One arginine stands out at this site: it sits on a helix near several acidic residues, and both antibody chains reach it in the starting model. The target is a sodium:proton antiporter from Corynebacterium, possibly just one domain of it, and the binder is an antibody Fv. All structures and binding effects described here are computed, not measured.

Target sequence: MNALLYVPWLIKEIVVSAVSLAASALKPRTGFDPVVVNYPLRVRGQWQIFWFSTSITVTPGTLSLGLREPERPGDPTILLVQAVHGSDPRQVIEDLADMEGRLAPSVRDQELLLADDYFRRVS

Starting Fv: VH: EVQLVESGGGLVQPGGSLRLSCVASGLSIRHYALSWVRQAPGKGLEWVSAILGKGKKTYYSDSVKGRFTISRDSSMNTLYLQMDSLRVEDTAVYFCARTFGLIMKSNGPRFSDFDYWGQGTLVTVSS VL: QSVVTQPPSVSAAPGQKVTISCSGGSFLDGDDYVSWYQQLPGTAPKLLIYDNSIRPSGIPDRFSGSKSGTSATLDITGLQTGDEADYYCGTWDDIDATWVFGGGTKLTVL

A model of the two together, with the target as the first chain:
Amino acid sequence: MNALLYVPWLIKEIVVSAVSLAASALKPRTGFDPVVVNYPLRVRGQWQIFWFSTSITVTPGTLSLGLREPERPGDPTILLVQAVHGSDPRQVIEDLADMEGRLAPSVRDQELLLADDYFRRVS
Amino acid sequence: EVQLVESGGGLVQPGGSLRLSCVASGLSIRHYALSWVRQAPGKGLEWVSAILGKGKKTYYSDSVKGRFTISRDSSMNTLYLQMDSLRVEDTAVYFCARTFGLIMKSNGPRFSDFDYWGQGTLVTVSS
Amino acid sequence: QSVVTQPPSVSAAPGQKVTISCSGGSFLDGDDYVSWYQQLPGTAPKLLIYDNSIRPSGIPDRFSGSKSGTSATLDITGLQTGDEADYYCGTWDDIDATWVFGGGTKLTVL
């Protein structure tokens, strides 16, 4: 049921993101400010993580870099995500949280457990 | 687009009660914290209360603790502030505001800052 | 009780730079995060800067923030008449578990 809603939405996001990225490349000054976010996963299943990570990577402008296991019990698994338009790291986190919640509606009500170092600039 | 619209303000006598509402649109309210922030006429901003997620945790400033109750409806798109035992000092414009959420520090959680604000609703407590 | 201090007013001519300070004494330190808000007359506050120095999407780069020790600053360059507003800093107080705003600074563009 959620796949029937998620896949069309994802295709739309891929198209929107591709247009946005192409538009940025045409500007006299690039708007690129790449960031890596340490995204605290709310999904726990390997299948959900696979689909979420794949969705991120097929979306132009974002790339899943890998997983970081929790240091302590109860800490979330961290998905490392690079975004090319990262001048506002919170917006990147919000977009990822929206995607995760569309993929797995059961986690939409869970809070994101961000650490203070939830992002770093690339360069 | 995120929008927050407050309502329920008005004139009330000291000791009276009011219930404020804030209707959120354009966001998934389920994973964000919502707050009430007030501003007395001609004064600065004062944080009043916050609620997390489905309402598992609520926070109150000392000035309103025991008198005000923050809540969300079951659909989680409407925030409420029940104000009881109102005082003249509670006269203010009350803003609904969204925070990005809790950020975990080594010494405990902190609320992040207020990235979206409603237009405010005026509460006047006067004889 | 935590007190966050801002100058009550600042002024400068169009095109100039202004700096607004925010200091909290004992509770602002190297681990604290400061945010800045603009409140135009008769309107709700608007977030200008978060996490000391990051501009949300849509905020012009004329606005910049920084923090050193127990003091934070908001710099506004290229002043415009539309920048006349009240400016607030805010931070979370870990000790009292409460959000604290500064008293506000009125910016006048002459």

Numbering is sequential along each chain, not by an antibody scheme. The arginine is target Arg90, which initially forms salt bridges with heavy Asp113 and light Asp51 and lies against heavy Phe100 and light Tyr50. The site also takes in target Glu94 on the same helix and a loop running from Asp109 to Tyr118. Each step mutates the parent, meaning the best design so far, and is compared with it.

## Step 1: heavy R98L

Heavy R98L sharply reduces predicted binding. In the parent, this CDR-H3 arginine forms a salt bridge with target Glu94, while the mutant yields no reliable model of the complex. Leucine cannot offset the glutamate's charge, and heavy Asp115 is also close to it, so the arginine probably makes an otherwise repulsive spot favorable. It may support the CDR's shape too. The starting design remains the parent.

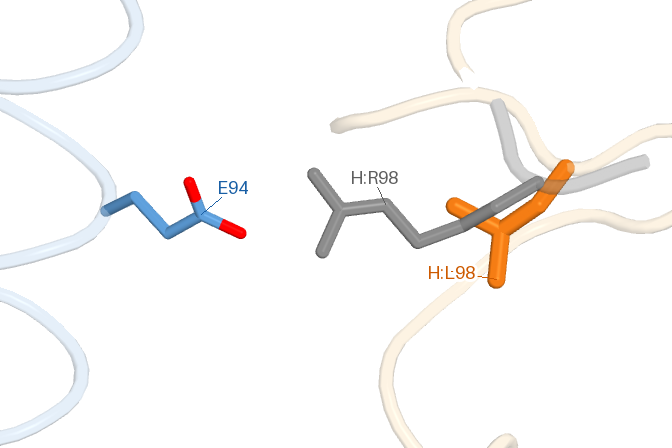
Heavy R98L beside target Glu94, with the old side chain in gray, the new one in orange and the target in blue. In every panel, a dashed line is a polar contact in that particular model; the discussion ignores those that don't recur across predictions.

## Step 2: heavy H31T

With heavy H31T, the Fv is a better predicted binder. The CDR-H1 histidine only grazes target Arg42, Arg108 and Gln110, whereas threonine settles against Asp109 and Glu111. A short polar side chain seems to fit this acidic stretch of loop more closely than a ring does. The mutation is carried forward.

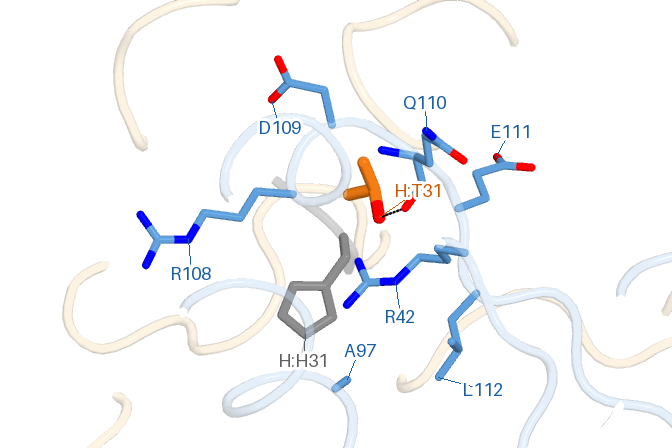
Heavy H31T with target Arg42 and the stretch from Arg108 to Leu112.

## Step 3: heavy D113E, light D51Y+P56G

Heavy D113E with light D51Y+P56G underperforms in silico. Heavy Glu113 keeps the salt bridge to target Arg90, and light position 56 remains marginal to target Asp88. Light Asp51, which only brushes target Tyr118 in this parent, becomes a tyrosine that rests on Tyr118 and Phe119 and hydrogen bonds to the Asp116 backbone.

Elsewhere, heavy Lys54 gains contact with target Gln110 and Glu111, but target Asp116 loses its salt bridge to heavy Arg110 and its backbone bond to heavy Met104. Heavy Arg98 also comes near the like charge of target Arg90. These costs may outweigh the new packing, though no single mutation can be blamed. The parent stays.

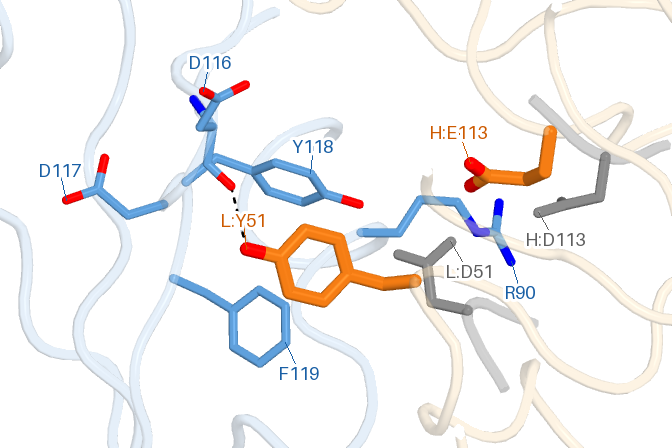
Light D51Y and heavy D113E with target Arg90, Asp116, Tyr118 and Phe119.

## Step 4: heavy R110T

The predicted effect of heavy R110T is negative. The CDR-H3 arginine forms a salt bridge with target Asp116, and the short, neutral threonine makes no lasting contact. Heavy Leu102 gains a backbone hydrogen bond with target Leu114, which apparently does not make up for the lost charge pair. Arginine is retained.

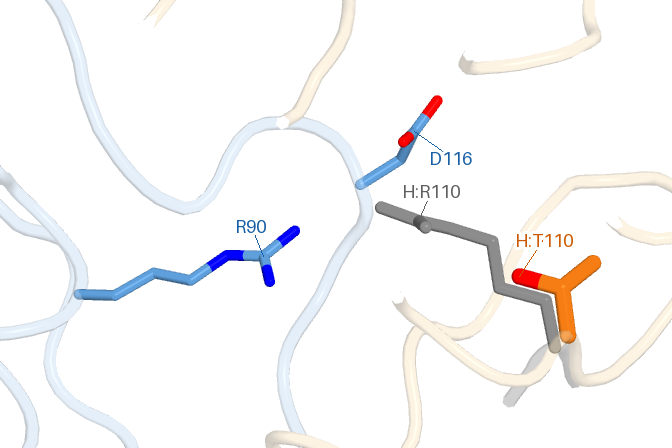
Heavy R110T with target Arg90 and Asp116.

## Step 5: heavy S28H+Y32H+I103M

Heavy S28H+Y32H+I103M leaves predicted binding essentially unchanged. Where the serine hardly reaches the target, heavy His28 lies against Glu94, Ala97 and Asp98 and hydrogen bonds to the backbone there. Heavy His32, however, gives up most of the tyrosine's contact with target Glu94. Heavy Met103 keeps the isoleucine's packing on target Leu114 and trades Asp116 for Tyr118. Gains and losses may cancel, and the set is not adopted.

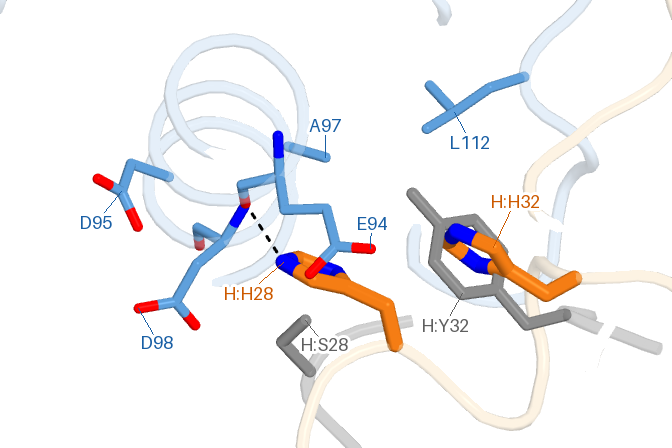
Heavy S28H and Y32H with target Glu94, Ala97 and Asp98.

## Step 6: heavy Y32E+F100V, light Y50E

Heavy Y32E+F100V plus light Y50E gives a far poorer predicted binder. No dependable pose emerges, so only the old contacts can be read. Heavy Tyr32 rests on target Glu94, and heavy Phe100 covers target Arg90, Ile93, Glu94 and Leu114. Light Tyr50, a framework residue, both packs against and hydrogen bonds to target Asp88 and Arg90.

All of these rings go at once. Valine offers much less surface than phenylalanine, and the glutamates would face target Glu94 and Asp88, so lost packing and repulsion are both plausible causes. The parent is kept.

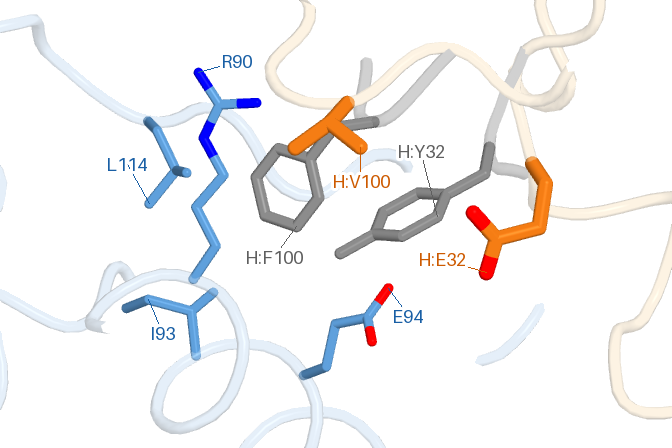
Heavy F100V and Y32E laid onto the parent's pose, with target Arg90, Ile93, Glu94 and Leu114.

## Step 7: heavy I103L

Heavy I103L is predicted to be harmful. Both side chains pack against target Leu114 and Asp116, so the contacts do not explain the drop. Even a swap between isomers can matter in this part of CDR-H3, and the mutation is dropped.

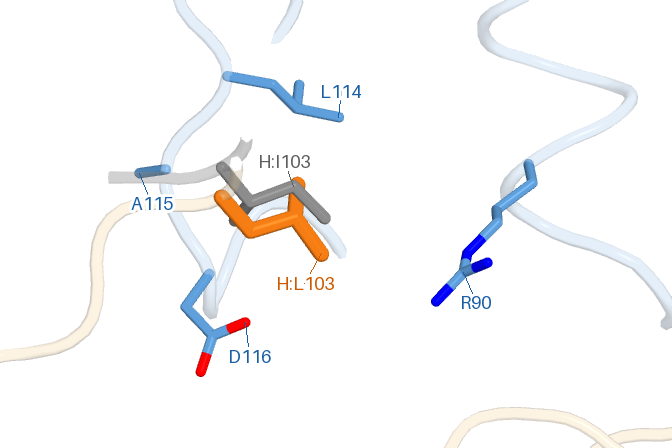
Heavy I103L with target Leu114, Ala115 and Asp116.

## Step 8: heavy L52F+F100Y+S106A

Under heavy L52F+F100Y+S106A, predicted binding is reduced. In CDR-H2, Phe52 packs on target Glu111, which the leucine scarcely meets, and heavy position 106 stays clear of the target. Heavy Tyr100 holds the phenylalanine's contacts with target Arg90, Glu94 and Leu114 but loses Ile93. A hydroxyl may sit poorly on this partly nonpolar patch, although the mutation is not tested alone. None of the three is kept.

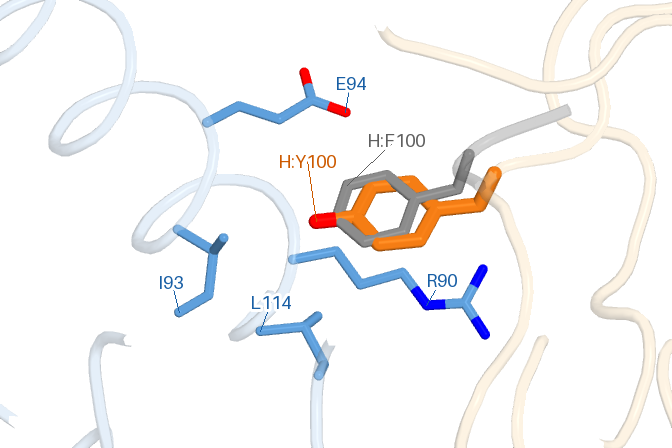
Heavy F100Y with target Arg90, Ile93, Glu94 and Leu114.

## Step 9: heavy S106A, light Y50H

Heavy S106A paired with light Y50H makes a poorer predicted binder. Heavy Ala106 just grazes target Arg72, where serine has no stable contact. Light His50 still packs on and hydrogen bonds to target Arg90, but lacks the tyrosine's hold on Asp88. Light Ile54 also slips off target Pro89, and heavy Met104 loses its backbone bond to target Asp116, while heavy Thr31 and Leu102 find new hydrogen bonds.

Tyrosine's longer reach probably lets it span target Asp88 and Arg90. Still, S106A appears here and in step 8 without being isolated, so it may share the blame. The parent stands.

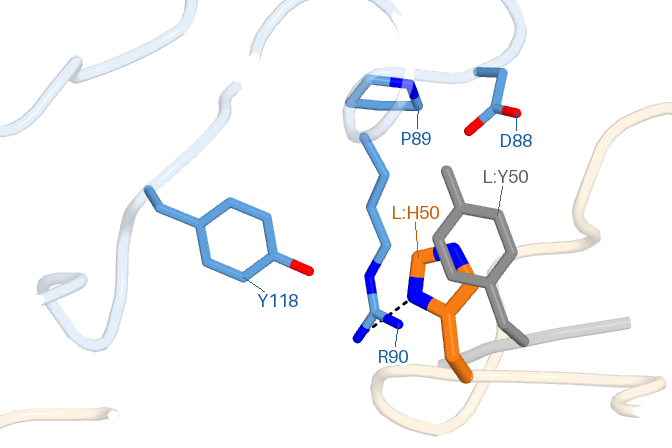
Light Y50H with target Asp88, Pro89 and Arg90.

## Step 10: heavy R30N+G101I, light I95S

Heavy R30N+G101I with light I95S outperforms the parent in silico. Heavy Asn30 replaces the arginine's salt bridge to target Asp109 with simple packing, and light position 95 is away from the target before and after. Heavy Gly101 has no lasting contact, but Ile101 lies against target Leu113 and pairs its backbone with Leu114.

Heavy Thr31 also gains a backbone bond with target Leu112. Meanwhile, heavy Ile103 stops packing on target Leu114, and heavy Met104 and Lys105 lose contacts with target Asp116. Closer pairing along the leucine stretch is a plausible source of the gain, but the credit belongs to the set, which enters the parent.

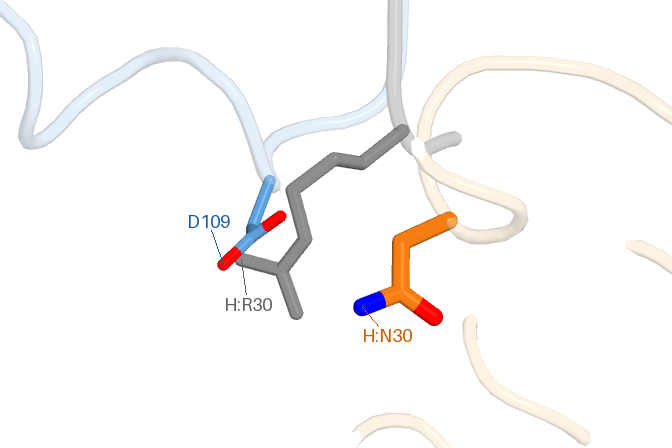
Heavy R30N beside target Asp109, with the old binder laid onto the new pose.

## Step 11: heavy I103Q, light Y33K

With heavy I103Q and light Y33K, predicted binding is improved. Heavy Gln103 keeps the backbone bond to target Leu114 and gives up the isoleucine's packing on Leu113. Light Tyr33 in CDR-L1 only skims target Asp116, and the lysine has no persistent partner. Heavy Ile101 gains contact with target Glu111, while heavy Phe100 loses target Ile93.

These contacts offer no clear explanation. Added positive charge near an acidic loop could help, but neither mutation is tested alone. Both are carried forward.

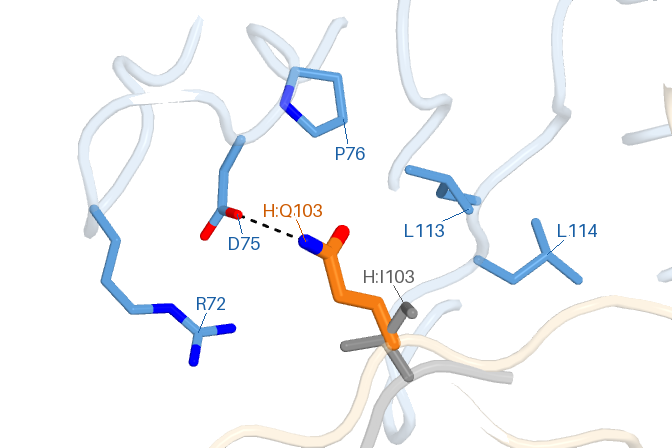
Heavy I103Q with target Arg72, Asp75, Leu113 and Leu114.

## Step 12: heavy K105P+N107G+F111P

Heavy K105P+N107G+F111P is predicted to be harmless, though no help. Heavy position 105 hydrogen bonds to target Arg72 through its backbone, and proline preserves that bond. Heavy positions 107 and 111 make no sustained contact in either form, which likely explains the tolerance. The parent does not change.

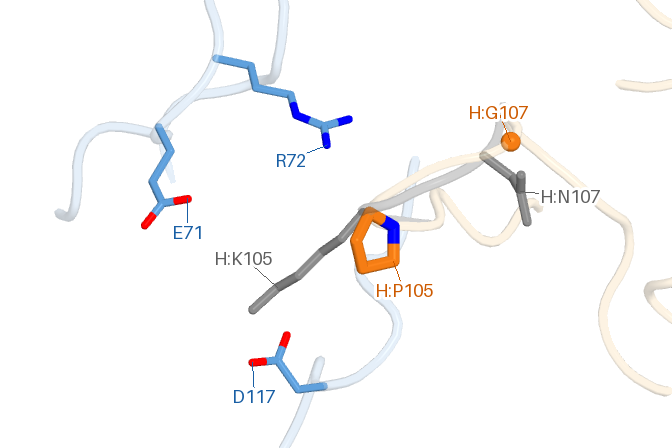
Heavy K105P and N107G with target Glu71, Arg72 and Asp117.

## Step 13: heavy L102I

After heavy L102I, predicted binding is about the same. The leucine makes only glancing contact with target Leu114 and Ala115, while isoleucine packs against Leu114 and Asp116. Heavy Lys54 stops packing on target Glu111, which may offset the gain. Leucine stays.

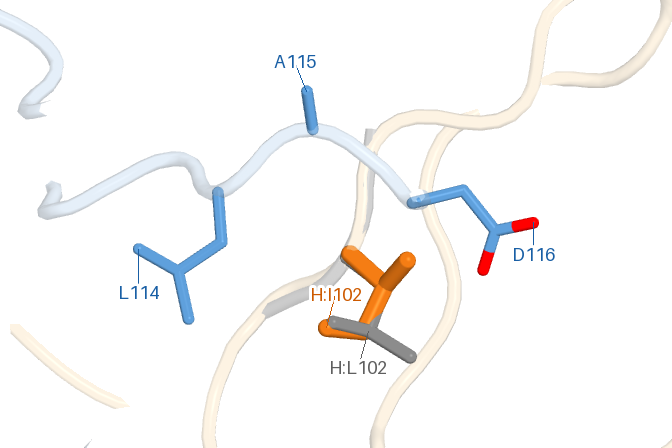
Heavy L102I with target Leu114, Ala115 and Asp116.

## Step 14: heavy K54I, light S57D

For heavy K54I with light S57D, the predicted effect is negative. Heavy Ile54 spreads over target Asp109, Gln110 and Glu111, but loses the lysine's backbone bond to Glu111 as well as its charge. Light Asp57 keeps a backbone bond to target Asp88 and adds a hydrogen bond to Ser87, yet it replaces the serine's side-chain bond to Asp88 with a like-charge approach.

Hydrogen bonds around CDR-H1 rearrange, heavy Phe100 leaves target Glu94, and heavy Arg110 regains its salt bridge to target Asp116. Both mutations make the Fv more negative opposite acidic residues, a likely reason for the decline. Neither is retained.

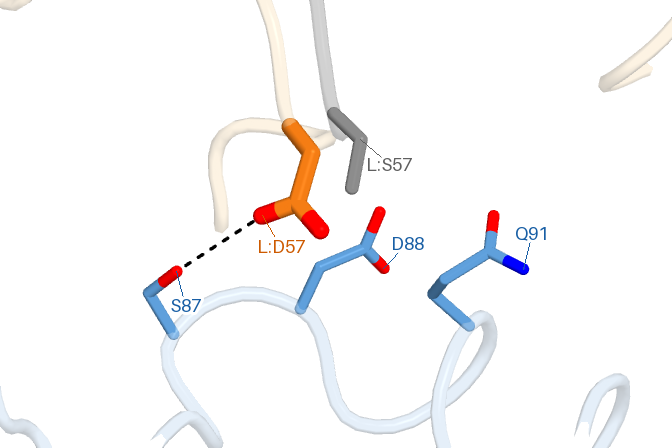
Light S57D with target Ser87, Asp88 and Gln91.

## Step 15: heavy L102I+K105P

Heavy L102I+K105P performs on a par with the parent in silico. Heavy Ile102 again packs more closely than leucine, against target Leu114 and Asp116, and heavy Pro105 keeps the backbone bond to target Arg72. Heavy Arg110 and light Lys33 both gain salt bridges to target Asp116 here. The lack of benefit suggests that these exposed charge pairs are transient or add little. The parent is unchanged.

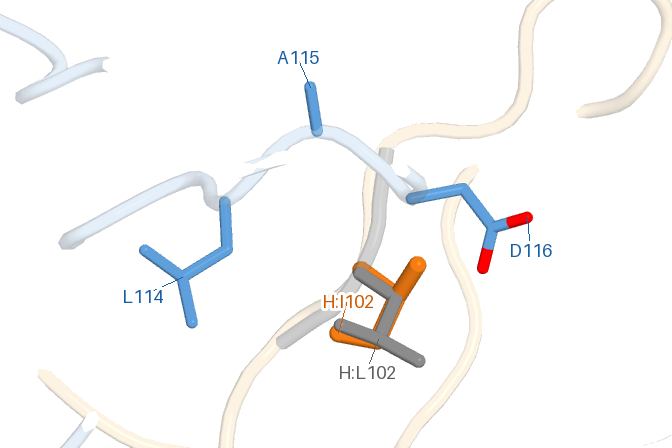
Heavy L102I with target Leu114, Ala115 and Asp116.

## Step 16: heavy N107G

Heavy N107G alone has a neutral predicted effect. Neither residue has a stable contact with the target, in line with step 12. Heavy Phe100 picks up contact with target Leu112 to no evident advantage, and the mutation is not adopted.

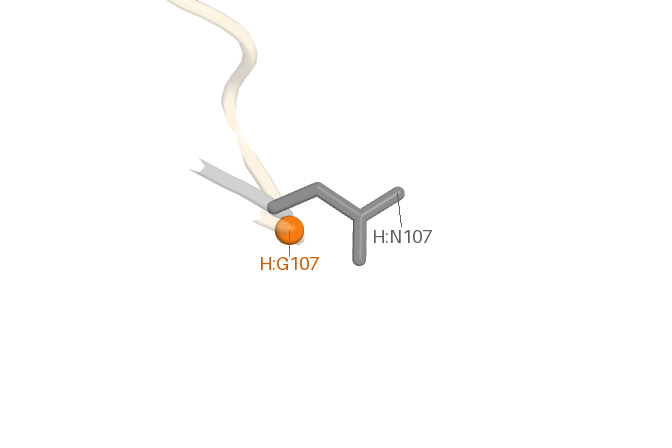
Heavy N107G, with no target residue close enough to be drawn.

## The resulting design

The best design is the one from step 11, carrying heavy R30N+H31T+G101I+I103Q and light Y33K+I95S. It is a far better predicted binder than the start, and its interface is modelled with confidence.

Final Fv: VH: EVQLVESGGGLVQPGGSLRLSCVASGLSINTYALSWVRQAPGKGLEWVSAILGKGKKTYYSDSVKGRFTISRDSSMNTLYLQMDSLRVEDTAVYFCARTFILQMKSNGPRFSDFDYWGQGTLVTVSS VL: QSVVTQPPSVSAAPGQKVTISCSGGSFLDGDDKVSWYQQLPGTAPKLLIYDNSIRPSGIPDRFSGSKSGTSATLDITGLQTGDEADYYCGTWDDSDATWVFGGGTKLTVL

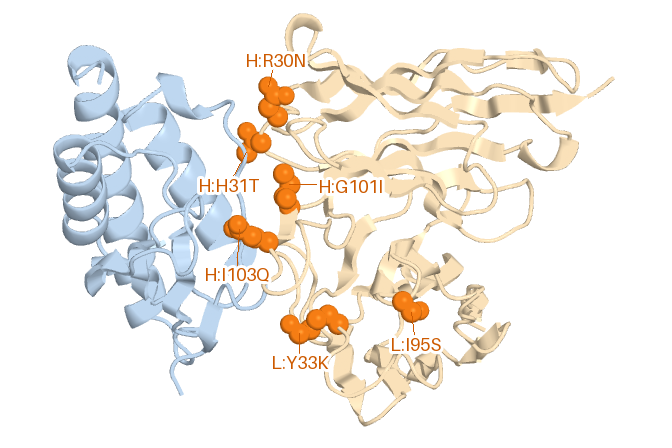
The whole final complex, with the target in pale blue, the Fv in pale orange and the side chains that differ from the start as orange spheres.

## What the target wants

Around the helix, the predictions favor complementary charges set among aromatic rings. Heavy Arg98 opposite target Glu94 has the strongest support from a single mutation, while heavy Asp113 and light Asp51 pair with target Arg90. Heavy Phe100 covers target Arg90, Glu94 and Leu114, and heavy Tyr32 hydrogen bonds to Glu94. Light Tyr50 and Ser57 offer neutral hydrogen bonds to target Asp88, and light Ile54 gives nonpolar cover to target Pro89 and Phe119.

Along the loop, the models favor backbone pairing: a small polar threonine at heavy 31 bonds to target Leu112, and heavy Ile101 and Gln103 bond to target Leu114, with the isoleucine also packing on Leu113. Heavy Lys54 suits the acidic surface at target Glu111. Heavy Arg110 appears worth keeping near target Asp116, although its salt bridge comes and goes and is absent from the final model. Heavy positions 102, 105, 107 and 111 tolerate the substitutions tried.

The predictions argue against removing heavy Arg98 or Arg110, against leucine at heavy 103 and, on the evidence of combined mutations, against shrinking the central rings or placing acids opposite target Asp88 and Glu94. Extra contacts alone are a poor guide, since several variants gain them with no predicted benefit.